# Side-chain swaps in a minibinder against a Helicobacter DUF4156 protein

The target was a DUF4156 domain-containing protein from Helicobacter, possibly just one domain of it. Its binding site combined strands and neighbouring loop residues with helices, presenting exposed aromatics and several charged side chains. The 65-residue binder met it through helices 1 and 3.

Target sequence: MLQKILKYFSLLLCGITFYGCSTAWSDYYTAIMTPEEVMELKDQGKIGDVKQVDIKIVSDSEFFDKLELYKERCYYIGYSAFNGSYENPKSAREKAKSIGANTILAYVKYTNTEHGSYTYLQPTQETTYFYGNNGYGGYSGSSTTYGSVPVTQYYSTKKYDHVMGFFYCD

Starting binder: MEFEEVEREYQRVMENGTREEMERLKARVKRMMEEQEKRKEDDPMSKFQRAILQEILDWLERRLQ

The two are predicted to dock like this:
Amino acid sequence: MLQKILKYFSLLLCGITFYGCSTAWSDYYTAIMTPEEVMELKDQGKIGDVKQVDIKIVSDSEFFDKLELYKERCYYIGYSAFNGSYENPKSAREKAKSIGANTILAYVKYTNTEHGSYTYLQPTQETTYFYGNNGYGGYSGSSTTYGSVPVTQYYSTKKYDHVMGFFYCD
Amino acid sequence: MEFEEVEREYQRVMENGTREEMERLKARVKRMMEEQEKRKEDDPMSKFQRAILQEILDWLERRLQ
Repeated sequence: MLQKILKYFSLLLCGITFYGCSTAWSDYYTAIMTPEEVMELKDQGKIGDVKQVDIKIVSDSEFFDKLELYKERCYYIGYSAFNGSYENPKSAREKAKSIGANTILAYVKYTNTEHGSYTYLQPTQETTYFYGNNGYGGYSGSSTTYGSVPVTQYYSTKKYDHVMGFFYCD
Repeated sequence: MEFEEVEREYQRVMENGTREEMERLKARVKRMMEEQEKRKEDDPMSKFQRAILQEILDWLERRLQ
């Protein structure tokens, strides 16, 4: 619970810092290896420093065969999965570095389009002018009526399944 | 949802779980895997969730040795 709350607080702070914003890939990250387990592998020389992250974007149909290959050859550090608006897998590069992963395997697949609407009250103002002539010249005045009208806005949003594995491969 | 609850419990157990908590999670993961096997949903997200349940089970079995 606390870790997921901290993930959401990182999103909230994104606009305050000048360095990397949190992405949905980072927000939905779940570890398979603890940081302590990763550090132990580093101490044993089995995981090195990560300078570059290799990103492999595949189709959902290719993903599971590739996943098994990476699991056999690499250390499986963690994953991220969610359904939402499109997020480029390349935006997870900094998250990968932070957890000690040098390889990302990912797919993103369209699932559905959500349709919605919202209604708000738009303020209105109506001013009526009156004038006439009383034999000397004109007279004039006005009255203003305040109200509101409902305005309905319609929208649609494309949704995608996002799936990513984080690995360290030699 | 039920999978998300398992993910949350797994993260808590990884950080500071007792042996008793690990055994409970293991039993829960095994039951969930059995239920999903009966349904055998073929969509990619369902397949991924089953793969993750296996990873969690493997981690627990290593820690409970």

All structures and binding outcomes here were computed predictions, not measurements. Each variant was made from the working design, meaning the best so far, and compared with it.

## 1. A51L

Binder A51, in helix 3, had no steady target contact. In silico, A51L improved affinity over the starting design. Leucine reached target F64, probably burying aromatic surface that alanine was too short to cover. The swap was carried forward.

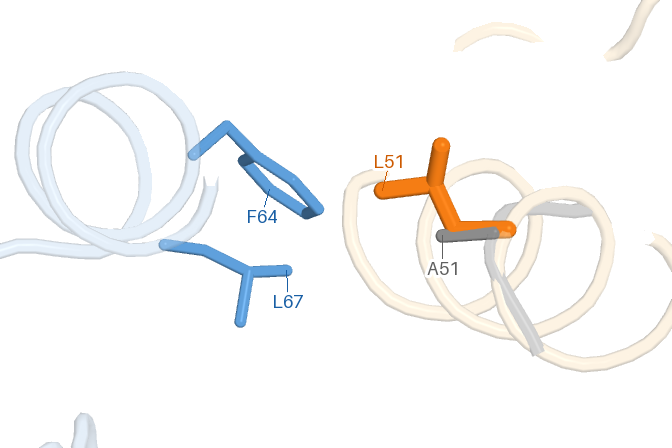
A51L near target F64 and L67, with the old side chain gray, the new one orange and target residues blue. Here and below, any dashes link polar atoms that lie close in one sampled model; only those that persist from model to model count as bonds in the text.

## 2. E55W

Binder E55, in helix 3, lay against target I32 and Y76 and formed a salt bridge with K71. E55W was flagged as probably looser than the working design. Tryptophan kept only the I32 contact, and binder W59 lost its hydrogen bond to target E37. Giving up the charge pair likely contributed.

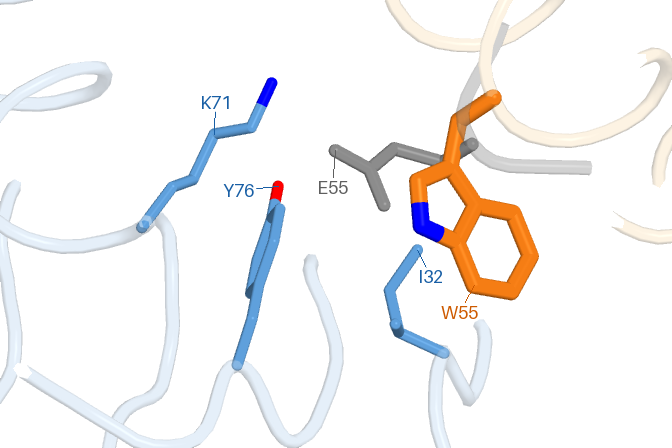
E55W with target I32, K71 and Y76.

## 3. I52F

Binder I52, in helix 3, rested on target Y79. After I52F, the binder was predicted to hold on far more loosely than the working design. No reliable bound arrangement emerged, so crowding by the larger ring was only a plausible guess.

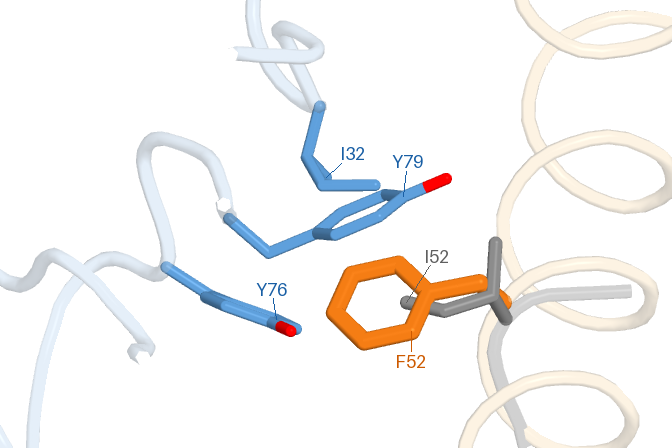
I52F with target I32, Y76 and Y79.

## 4. K47R

Binder K47, in helix 3, leaned on target F64. The computed affinity of K47R was on par with the working design. Arginine touched the same ring, and its different charged tip apparently added nothing.

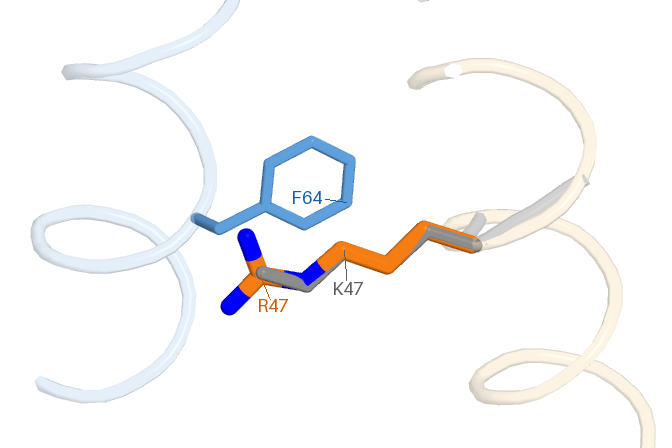
K47R beside target F64.

## 5. D42N

Binder D42 sat in a loop, without lasting target contact. D42N came out as probably indistinguishable from the working design in binding. Asparagine also stayed clear of the target, which likely explained the indifference, although binder E55 slipped off target I32.

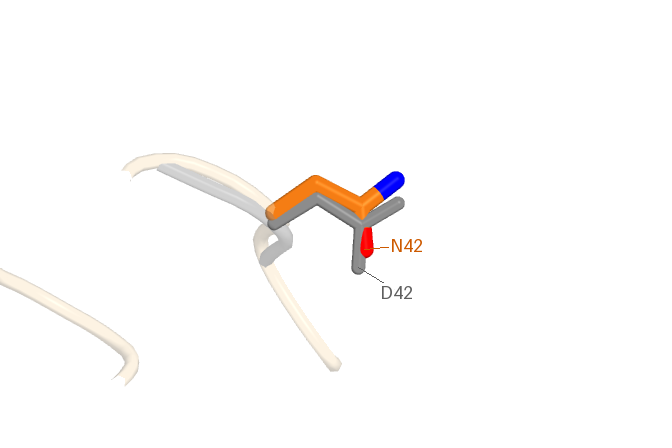
D42N, with no target residue close enough to draw.

## 6. I52V

This swap shortened binder I52, the helix 3 residue against target Y79. After I52V, the modelled grip was about as tight as the working design's. Valine still reached Y79, suggesting that a compact, branched side chain was enough here.

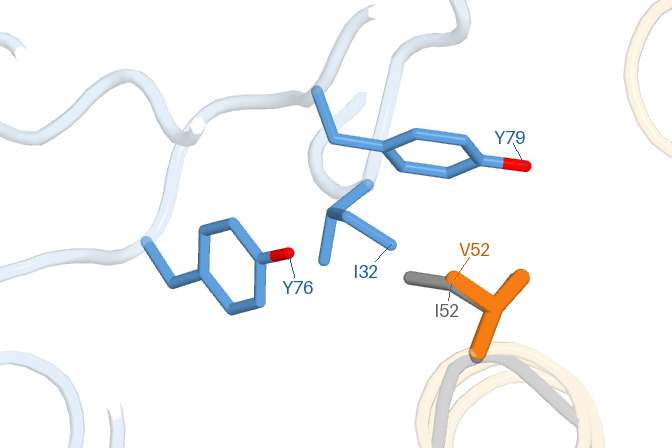
I52V with target I32, Y76 and Y79.

## 7. Y10W

Binder Y10, in helix 1, hydrogen-bonded to the backbone of target I32. In silico, Y10W raised affinity above the working design's. Tryptophan traded that bond for packing against target T30 and I32. Elsewhere, binder M14 left target M33, binder E55 left I32, and binder W59 lost its bond to target E37.

A more hydrophobic residue may have suited this patch better than a hydroxyl that had to shed water to bind. Y10W joined A51L in the working design.

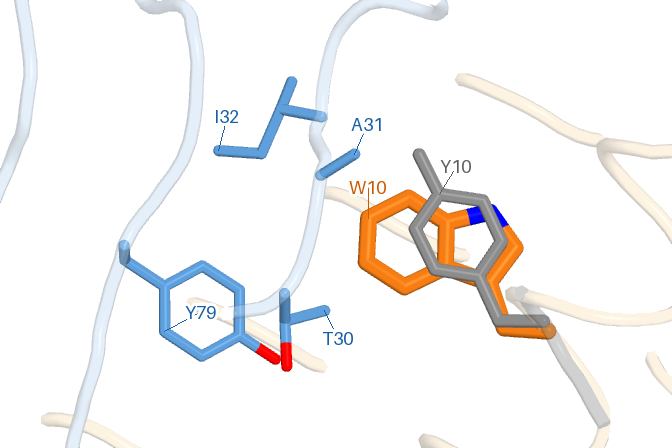
Y10W with target T30, A31, I32 and Y79.

## 8. W10I

The new binder W10 covered target T30 and I32. W10I was predicted to bind much like the working design, which kept its tryptophan. Isoleucine only grazed T30, but binder E55 regained target I32, while binder W59 touched target T34 and recovered its bond to E37. Those gains may have compensated; either way, the large ring was not essential.

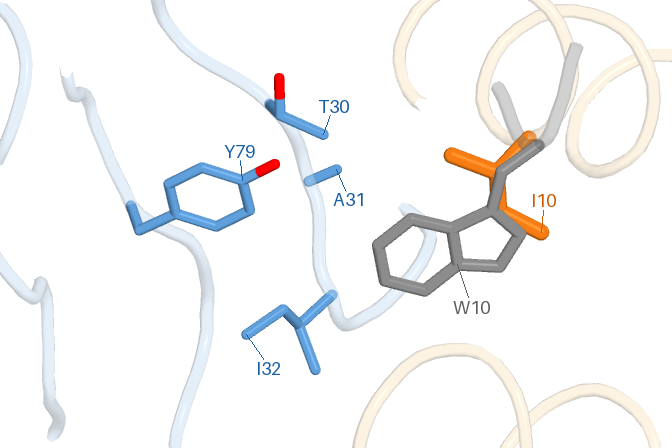
W10I with target T30, A31, I32 and Y79.

## 9. E7S

Binder E7, in helix 1, both hydrogen-bonded to target Y79 and lay against it. After E7S, the binder was expected to hold more loosely than the working design. Serine kept the bond but nestled against target T30 instead, suggesting that glutamate's reach along Y79 mattered.

Binder F3 and E4 gained contacts with target Y79 and Y28, respectively. Meanwhile, binder E55 left target Y76, and binder D43 approached the like-charged target D161.

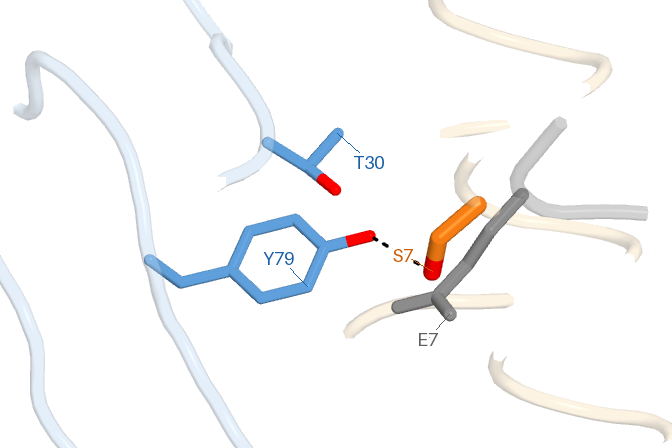
E7S with target T30 and Y79.

## 10. M14W

Binder M14, in helix 1, touched target A31, I32 and T34. Computed affinity declined with M14W relative to the working design. Tryptophan added target M33, but binder Q11 lost its packing with target A31, binder E55 left target Y76, and the salt bridge from binder R63 to target E37 broke. The bulky ring probably nudged the binder out of its fit.

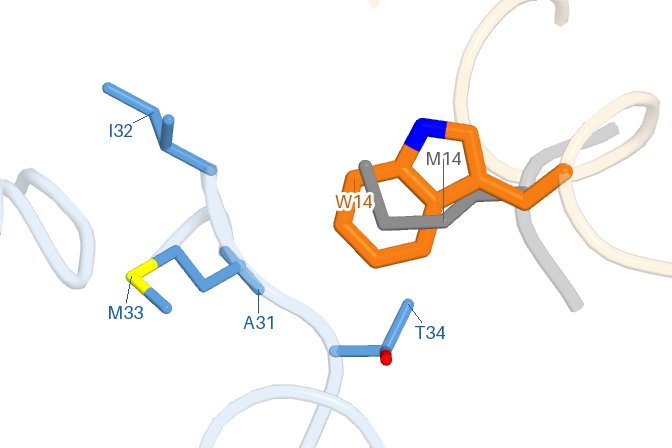
M14W with target A31, I32, M33 and T34.

## 11. E55D

Binder E55 now paired with target K71 and touched Y76. E55D registered as probably no different in affinity from the working design. Aspartate lost Y76 but kept the salt bridge, while binder F48 gained target L67 and binder M14 lost target A31. Taken with E55W, this suggested that charge mattered more than length.

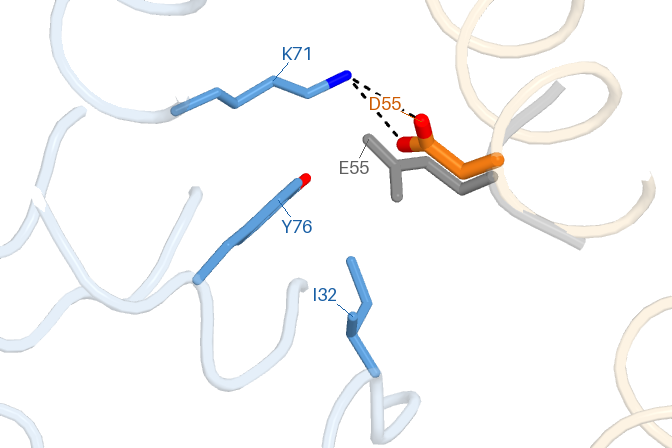
E55D with target I32, K71 and Y76.

## 12. Q11H

Binder Q11, in helix 1, lay across target T30 and A31 and hydrogen-bonded to the A31 backbone. After Q11H, the predicted hold was looser than the working design's. Histidine made no steady contact, perhaps because its rigid ring could not reach the backbone as glutamine's flexible amide had.

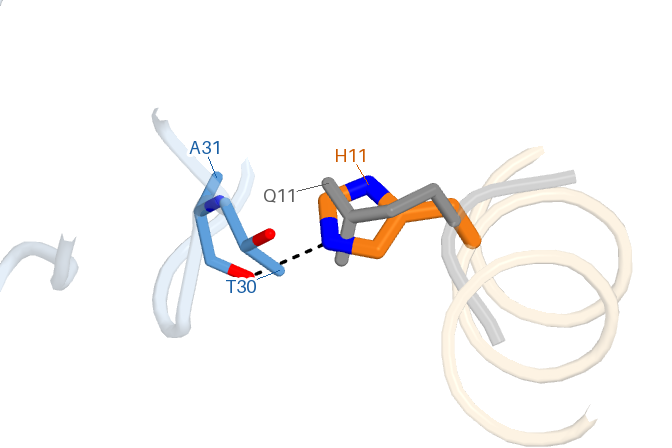
Q11H with target T30 and A31.

## 13. K47A

This swap trimmed binder K47, which rested against target F64. In silico, K47A matched the working design's affinity. Even alanine touched F64, so the useful part of this residue probably lay near the helix backbone. As with arginine, the charged tip seemed unimportant.

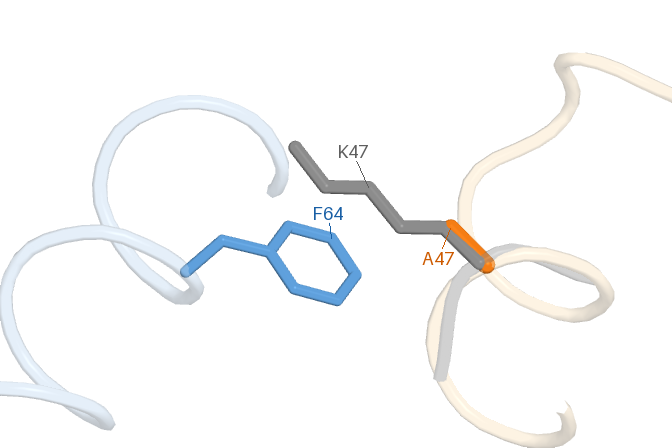
K47A beside target F64.

## 14. P44V

Binder P44, early in helix 3, fitted against target D60, F64 and Y107. P44V was flagged as probably binding like the working design. Valine kept those partners and added F63, while binder M45 and F48 gained target F82 and L67, respectively. Binder M14 and E55 lost target A31 and Y76, so the changes may have cancelled out.

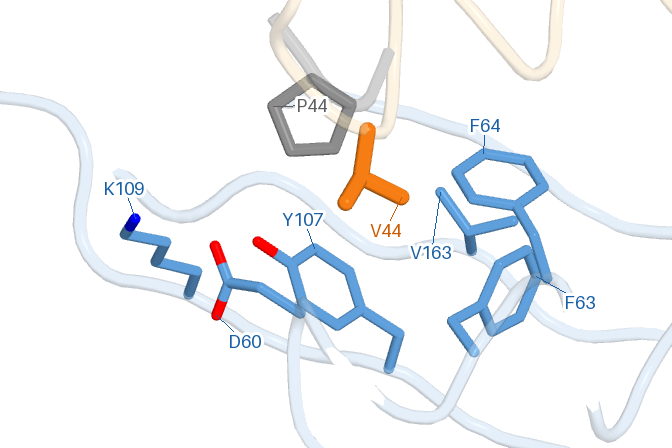
P44V with target D60, F63, F64, Y107, K109 and V163.

## 15. P44I

Isoleucine came next at binder P44, in the same niche of target D60, F64 and Y107. After P44I, the modelled hold was weaker than the working design's. Isoleucine touched the same residues as valine had, and binder F48 again reached target L67. The contacts did not explain the difference, though the niche may have had a size limit.

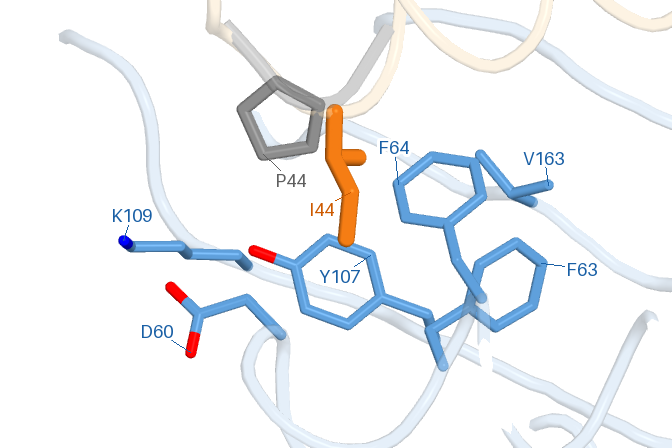
P44I with target D60, F63, F64, Y107, K109 and V163.

## 16. F3Y

Binder F3, in helix 1, only brushed target Y79. Predicted affinity for F3Y was level with the working design. Tyrosine was just as peripheral, and its hydroxyl found no target partner.

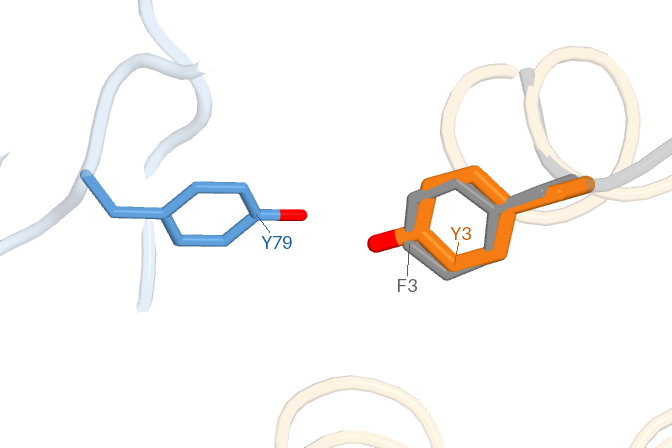
F3Y near target Y79.

## 17. E7D

This swap shortened binder E7, which bonded to and lay along target Y79. E7D was called as probably a looser binder than the working design. Aspartate hydrogen-bonded to both Y79 and T30, but, like serine, shifted its packing to T30. Charge and hydrogen bonding apparently could not replace glutamate's length.

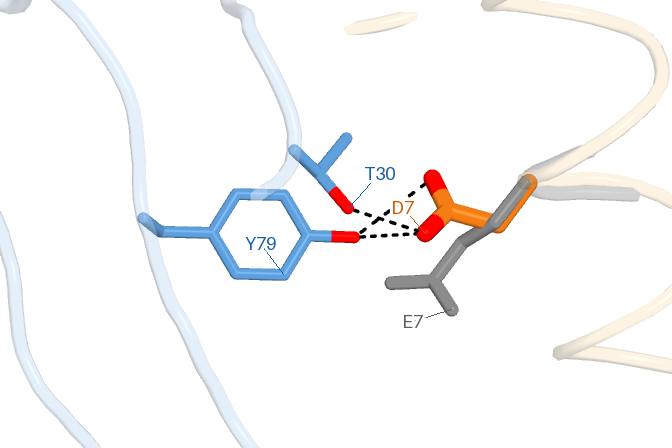
E7D with target T30 and Y79.

## 18. E7L

Here binder E7, the hydrogen-bonding partner of target Y79, became nonpolar. After E7L, the binder was predicted to hold far more loosely than the working design. There was no trustworthy complex to inspect. Leucine alone among the residues tried here lacked a hydrogen-bonding side chain, which may explain the size of the drop.

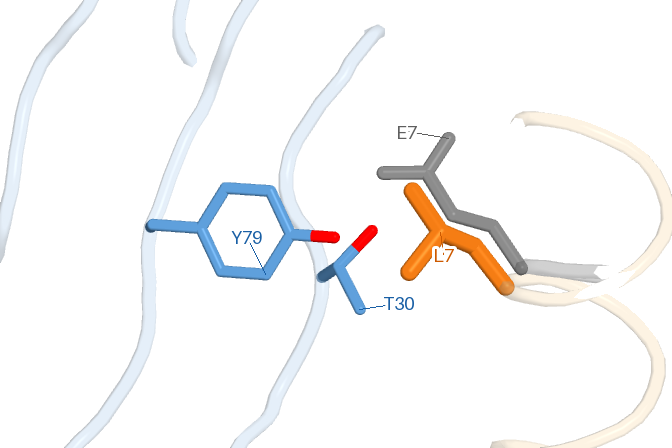
E7L with target T30 and Y79.

## 19. M45Y

Binder M45, in helix 3, contacted target A81, D161 and V163. In silico, M45Y was on par with the working design in affinity. Tyrosine kept those partners, touched F82 and hydrogen-bonded to its backbone, while its own backbone bonded to target Y107. Binder D43 neared target D161, but that also happened in other neutral variants, so the lack of gain remained unexplained.

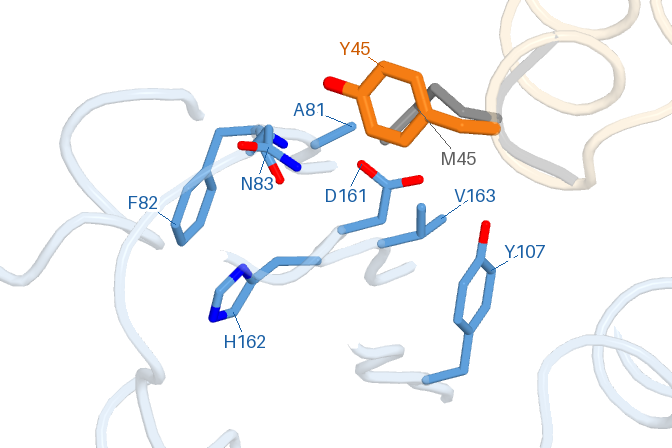
M45Y with target A81, F82, N83, Y107, D161, H162 and V163.

## What this target wants from a binder

The best design carried A51L and Y10W. It was predicted to bind far better than the start, with a confidently modelled interface.

Final binder: MEFEEVEREWQRVMENGTREEMERLKARVKRMMEEQEKRKEDDPMSKFQRLILQEILDWLERRLQ

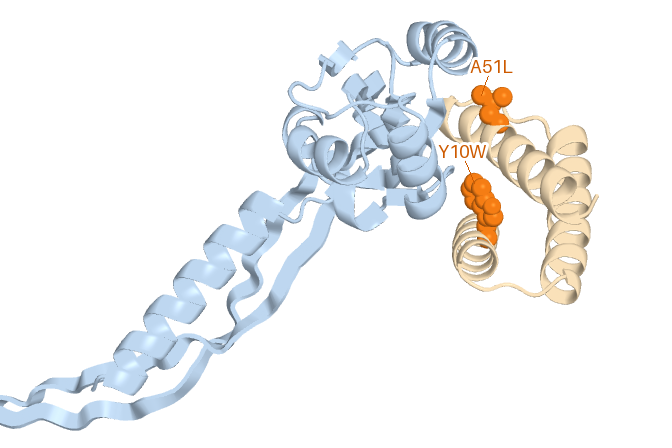
The final complex, with the target pale blue, the binder pale orange and the side chains that differ from the start as orange spheres.

On binder helix 3, the predictions favored hydrophobic cover for the target's aromatics: leucine at 51 against F64, isoleucine or valine at 52 against Y79, and proline or valine at 44. Binder F48 sat amid target F63, F64, Y79, A81 and V163, but was never swapped. An acid at binder 55 suited target K71, and the untested binder R63 paired with target E37.

On helix 1, the predictions favored glutamate at 7 to bond to and lie along target Y79, glutamine at 11 for the target A31 backbone, and methionine at 14. Position 10 preferred tryptophan to tyrosine, with isoleucine doing about as well. Binder positions 3, 42, 45 and 47 tolerated the swaps tried.

The predictions argued against extra bulk in snug spots (I52F, M14W, P44I), shortening E7, and disrupting polar partnerships (E7L, Q11H, E55W). Additional contacts alone did not reliably improve predicted binding.